Mutations in a minibinder against a bacterial four-helix bundle protein

The target is a four-helix bundle protein from bacteria, and the sequence used here may be one domain of it. The binding site spans two of its helices and an adjoining loop, and mixes charged side chains with hydrophobic patches.

Target sequence: MIKKYNDFRDMSVWQKAFALLRDVYKIIRLFPVEEKYALTDDLRRSANSCVHNIAEGFGRFEAKDKTRFYKISRGSAYEAISQILVAEAEKYTENEIAEDLISRYKEMIEELNALIRTLEK

Starting binder, 77 residues: GLSPEEERAENRALARRVARLVRGLYRRQGRRIGLEDAELQRLAAEFIEAEKAKGPEIVGDLEMAMRFVRAYDAARR

Here is the predicted structure of the unmutated complex.
């Protein structure tokens, strides 16, 4: 029997990051081919980093190890927001799409901040 | 877990976000969906409920909106 508390898939912040990653994969298909090895690659990397660093932090036992990875995930979320703002400015995506993704990354960051604060007490 | 009331509130919020994204997807194609906000949100909510009934897949707002557009366009033929 596997306890639910031993699975990062039960973490709200992981679920948010994963849903965002899936949407990032959809949005980057809309980017022009000249961005394939630039903005497209950068945003894909940032979104993947958000998800995987949460899972990595979950797997660590010590609070300081956990917060290190959660902070990396948070940094990647800010990087993704910056990259989405570029996509919006270059008109690679509609304002509605960019604003939805940015708002959700901000929510993810707030959850990460709360998690980090709890662990650093 | 979420209470039934909290889940309904989240689903309504999701429906509003999806409806907005649907308009954005249509505008990207130079098109307009000929529905008032309330009706689009109602249809989005119904669609979301049907999609979630298929299983526990984690689907983002944009993917849900893209699925809606595909289904809606197919139904109008």
């Amino acid at each position: 029997m596997i306890k639910k508390y031993n699975d990062f898939r039960d973490m709200s912040v992981w679920q948010k990051a994963f849903a965002l990653l899936r949407d990032v994969y959809k949005i980057i298909r809309l980017f022009p081919v000249e961005e394939k090895y630039a903005l497209t690659d950068d945003l894909r990397r940032s979104a993947n980093s958000c998800v995987h660093n949460i899972a990595e932090g979950f797997g660590r036992f010590e609070a300081k190890d956990k917060t290190r990875f959660y902070k990396i995930s948070r940094g990647s979320a800010y990087e993704a927001i910056s990259q989405i703002l570029v996509a919006e400015a270059e008109k690679y995506t509609e304002n509605e799409i960019a604003e939805d993704l940015i708002s959700r990354y901000k929510e993810m960051i707030e959850e990460l901040n709360a998690l980090i604060r709890t662990l650093e007490k | 877990g979420l209470s039934p009331e909290e889940e309904r509130a989240e689903n309504r919020a999701l429906a509003r976000r999806v409806a907005r994204l649907v308009r954005g997807l249509y505008r990207r194609q130079g098109r307009r969906i000929g529905l008032e906000d309330a009706e689009l949100q109602r249809l989005a909510a119904e669609f979301i409920e049907a999609e979630k009934a298929k299983g526990p897949e984690i689907v983002g707002d944009l993917e849900m909106a893209m699925r809606f557009v595909r289904a809606y366009d197919a139904a109008r033929r």

None of these binders has been made or assayed, so all structures and outcomes are computed. Each mutant is built on, and compared with, the best design so far, called the reference.

Mutant 1. L21→Y changes a leucine in binder helix 1 that rests against target E96, I97 and D100. Predicted binding is greatly reduced. The mutant has no reliable modelled position on the target, so its contacts are unknown. Tyrosine may be too bulky for the space the leucine fills.

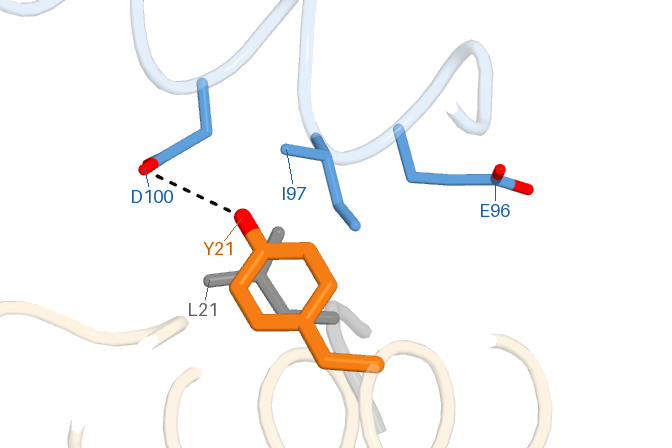
L21→Y beside target E96, I97 and D100, with the old side chain in gray, the new one in orange and target residues in blue. Each close-up shows one of several predicted models, with close polar atoms joined by dashes; the discussion ignores those that don't recur across predictions.

Mutant 2. L21→F replaces the same leucine, next to target E96, I97 and D100, with phenylalanine. Computed binding goes down sharply, and the binding mode is again uncertain. Since phenylalanine lacks tyrosine's hydroxyl, the large, rigid ring they share is the likelier problem.

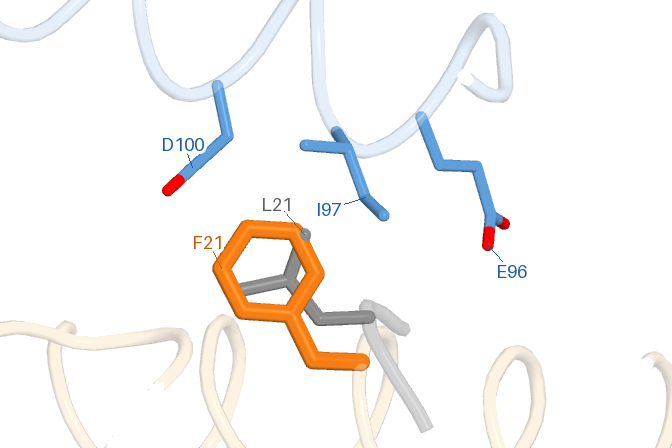
L21→F with target E96, I97 and D100.

Mutant 3. L62→H alters a leucine in binder helix 3 that lies against target D23 and I97 and hydrogen-bonds to D23 through its backbone. The mutant is predicted to bind much worse. No dependable complex emerges, but a polar imidazole is plausibly a poor substitute for leucine beside the hydrophobic target I97.

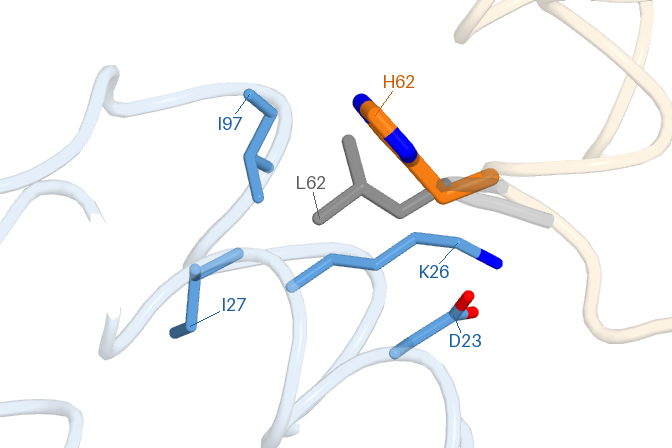
L62→H with target D23, K26, I27 and I97.

Mutant 4. G60→D adds an acidic side chain to a binder loop glycine that only grazes target A19, D23 and R104. Predicted binding is strongly reduced, and the binder cannot be placed with confidence. There may be no room for a side chain, or the loop may need a backbone shape that glycine adopts most easily.

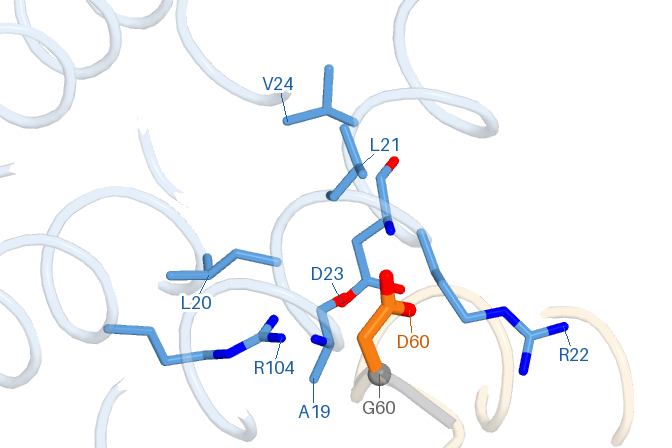
G60→D laid onto the reference pose, with target A19, L20, L21, R22, D23, V24 and R104.

Mutant 5. L21→I swaps the binder leucine touching target E96, I97 and D100 for its isomer. Predicted binding is improved, and this mutant becomes the reference. Binder I21 sits against target D100, while binder L62 gains contact with target K26. The shorter contact list at position 21 does not itself explain the gain; the different branching may let the binder settle better without adding bulk.

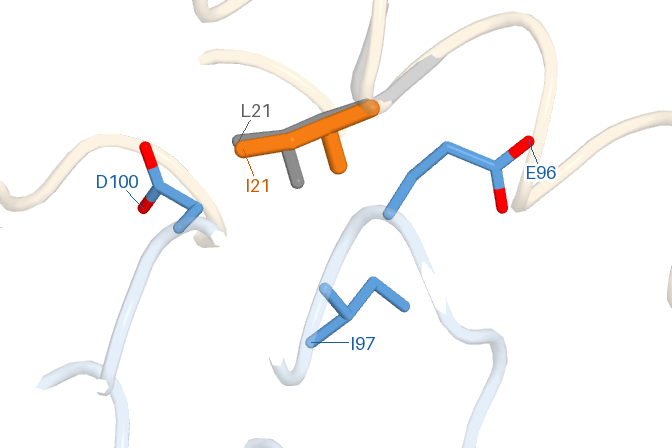
L21→I with target E96, I97 and D100.

Mutant 6. R17→G and R20→Y both lie in binder helix 1, where R17 forms a salt bridge with target D100 and R20 leans on target E96. The pair is predicted to diminish binding greatly. Binder Y20 keeps the E96 contact and hydrogen-bonds to target E99, but G17 hardly reaches D100. Farther away, binder R28 loses target L30 and Y92, and binder L62 loses target I27. The missing salt bridge and glycine's tendency to loosen helices may both matter, though neither mutation is tested alone.

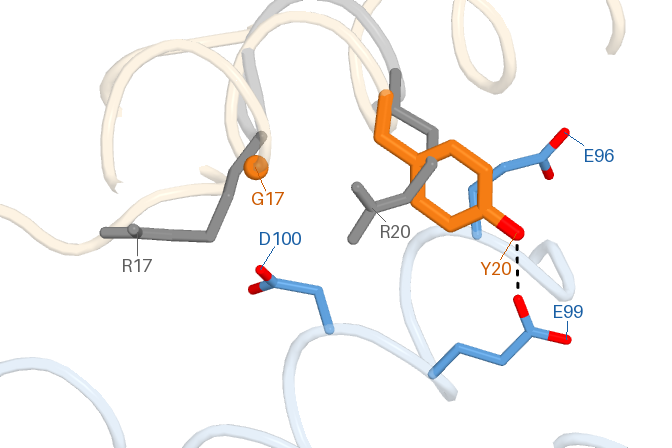
R17→G and R20→Y with target E96, E99 and D100.

Mutant 7. D61→E and E63→D change the lengths of two acids in binder helix 3, both of which hydrogen-bond to target D23 through their backbones. D61 touches target D100 and makes a salt bridge with target R104, while E63 pairs with target K26. Computed binding goes down steeply. Binder E61 still touches R104 but loses the salt bridge, whereas D63 bridges to both target R22 and K26. Exact placement of the charges seems important, although the two effects cannot be separated.

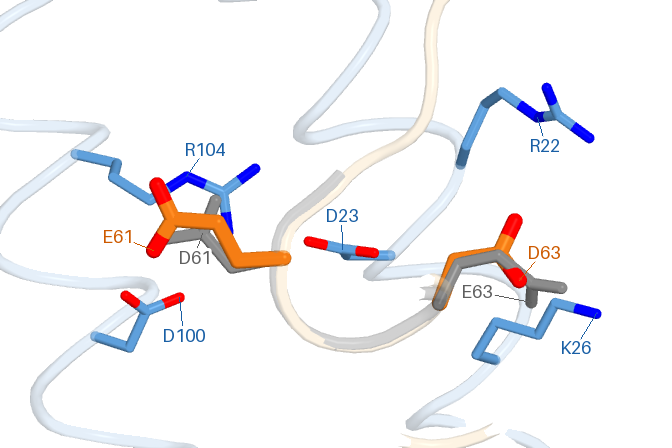
D61→E and E63→D with target R22, D23, K26, D100 and R104.

Mutant 8. D61→N and E63→K neutralize the binder acid paired with target R104 and reverse the charge of the one paired with target K26. This mutant is predicted to bind far worse. Its placement is too uncertain to assign contacts. Neither original salt bridge can survive these substitutions, and the new lysine would probably repel target K26.

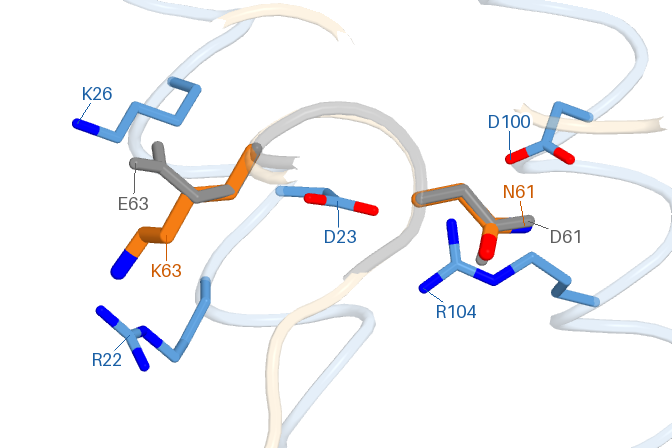
D61→N and E63→K laid onto the reference pose, with target R22, D23, K26, D100 and R104.

Mutant 9. E63→L puts a hydrophobic residue in place of the binder glutamate that lies along target K26 and pairs with its charge. Predicted binding is greatly reduced, with no well-defined complex. As a single mutation, it suggests that nonpolar contact cannot stand in for the carboxylate here.

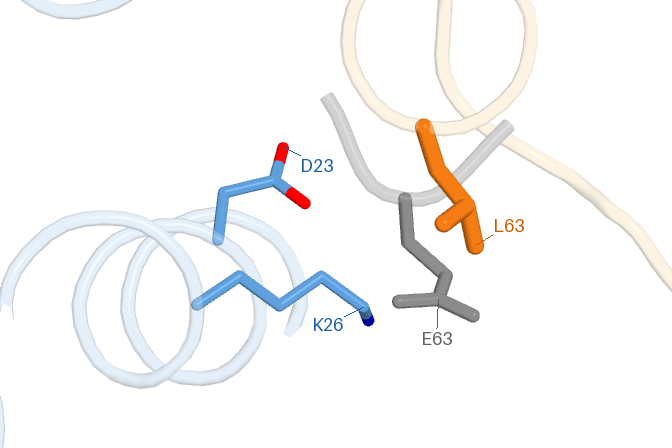
E63→L with target D23 and K26.

Mutant 10. G60→V places a branched, nonpolar side chain where the binder loop skims target A19, D23 and R104. Computed binding goes down by a wide margin, and no trustworthy arrangement is found. Valine is uncharged yet fares like aspartate, which points to crowding or backbone strain more than to charge.

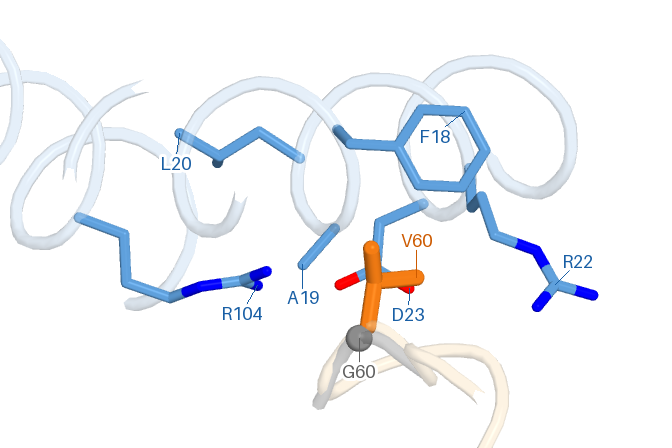
G60→V laid onto the reference pose, with target F18, A19, L20, R22, D23 and R104.

Mutant 11. A45→L changes a residue of binder helix 2 with no lasting target contact. It comes with I58→P, at a binder loop residue that covers target Q15, F18 and A19 and hydrogen-bonds through its backbone to target R22. Together they are predicted to diminish binding severely. Neither new residue holds on to the target, and binder R67 is no longer near the like-charged R22. Loss of the isoleucine's packing is a likely cause, but an effect of L45 on the binder's fold cannot be excluded.

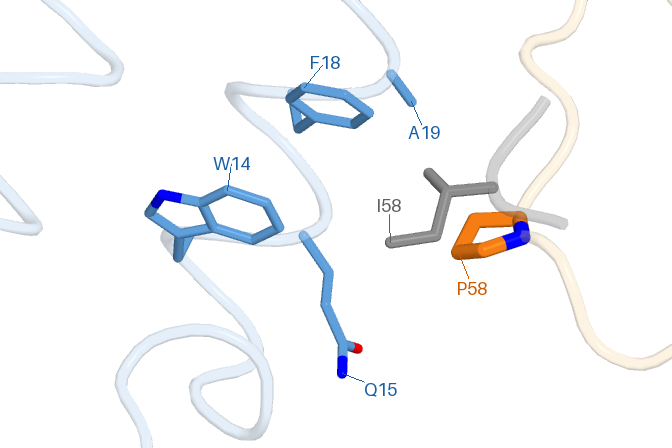
I58→P with target W14, Q15, F18 and A19.

Mutant 12. R28→L replaces an arginine in binder helix 1 that touches target L30 and E94 and hydrogen-bonds to the backbone of target Y92. Alongside it, I58→V shortens the binder residue facing target Q15, F18 and A19. Predicted binding is reduced. Binder V58 keeps the isoleucine's partners, while L28 lies against target T93 and E94, giving up L30 and the hydrogen bond. Binder R27 gains packing against target E94. The lost arginine contacts may explain the decline, though the smaller valine could contribute.

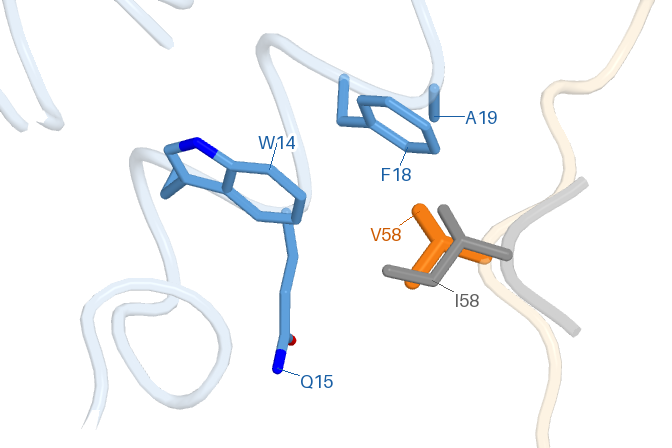
I58→V with target W14, Q15, F18 and A19.

Mutant 13. G24→A adds a methyl group where binder helix 1 brushes target E94 and E96, and R70→A trims a helix 3 residue with no persistent target contact. Computed binding goes up, and both mutations join I21 in the new reference. Binder A24 now rests on E94 and E96, binder I21 gains contact with target I97, and A70 stays out of the interface. Alanine at 24 plausibly fills a small gap and steadies the helix, but its share of the gain is not isolated.

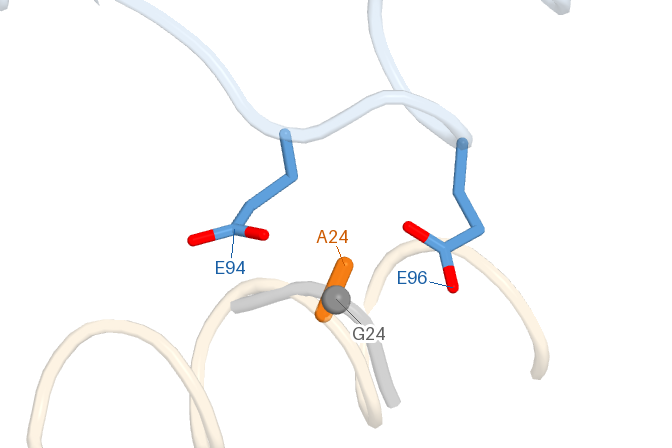
G24→A with target E94 and E96.

Mutant 14. E63→L, now made in the updated reference, replaces the binder glutamate that still forms a salt bridge with target K26. The mutant is predicted to bind much worse and has no reliable pose. The apparent need for this acid persists despite the added packing along helix 1.

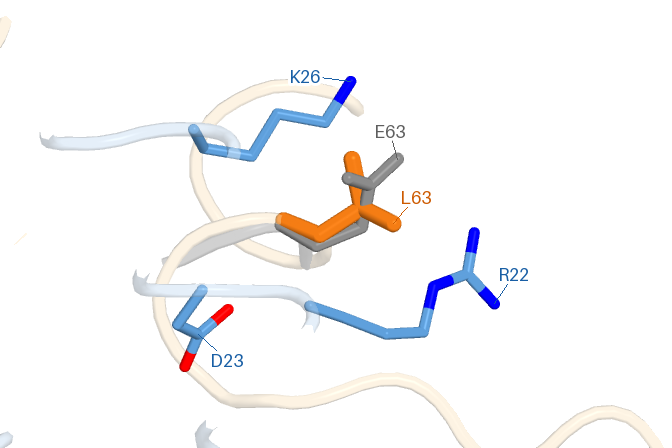
E63→L laid onto the reference pose, with target R22, D23 and K26.

Mutant 15. E7→Q removes a charge early in binder helix 1, at a position with no consistent target contact. Predicted binding is essentially unchanged, and the reference keeps E7. The glutamine does not engage the target either, which probably explains the indifference.

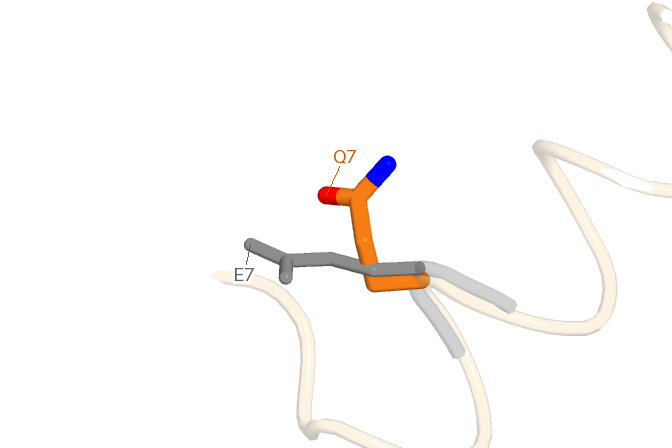
E7→Q, with no target residue near enough to be drawn.

Mutant 16. G60→F introduces an aromatic ring at the binder loop glycine lying just within reach of target A19, D23 and R104. Predicted binding is sharply reduced, and the complex is poorly defined. Acidic, branched and aromatic replacements all behave alike, consistent with a tight space or a loop shape that depends on glycine.

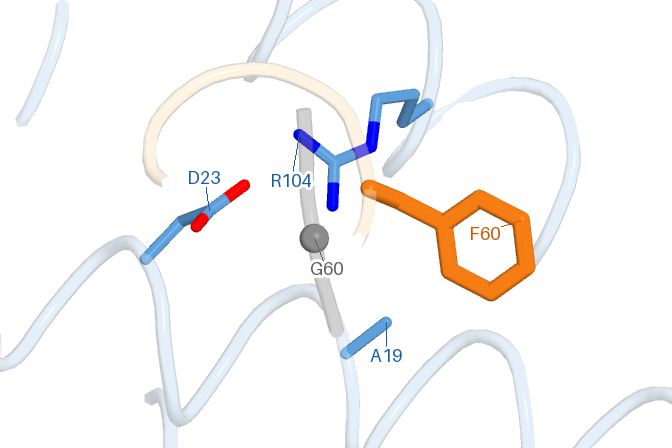
G60→F with target A19, D23 and R104.

The best design overall is mutant 13, which carries L21→I, G24→A and R70→A. It is predicted to bind better than the starting binder, and its interface is modelled with confidence.

Final sequence: GLSPEEERAENRALARRVARIVRALYRRQGRRIGLEDAELQRLAAEFIEAEKAKGPEIVGDLEMAMRFVAAYDAARR

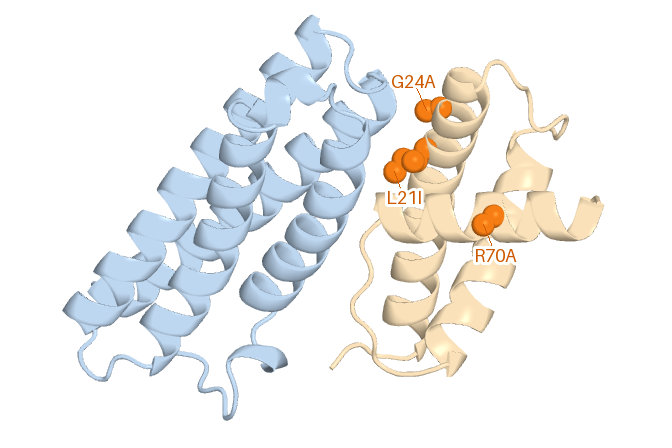
The whole final complex, with the target in pale blue, the binder in pale orange and the side chains that differ from the start as orange spheres.

For this target, the predictions favor closely fitting aliphatic side chains surrounded by complementary charges. On binder helix 1, they favor isoleucine at 21 against target I97 and D100, and alanine at 24, tested only together with R70→A. Arginines line the same helix: R17, R20 and R27 pair with the target's acidic stretch of E94, E96, E99 and D100, and R28 reaches the backbone of target Y92. In the binder loop and helix 3, the favored residues are isoleucine at 58 over target F18 and A19, glycine at 60, and leucine at 62 against target I27 and I97. Aspartate at 61 and glutamate at 63 meet target R104 and K26, while the backbone of binder residues 61 to 63 hydrogen-bonds to target D23.

The predictions argue against aromatic rings at binder position 21, sizable side chains at 60, histidine at 62 and loss of the acid at 63. On the less certain evidence of paired mutations, they also disfavor proline at 58, altered acid lengths at 61 and 63, and removal of the interface arginines at 17, 20 and 28.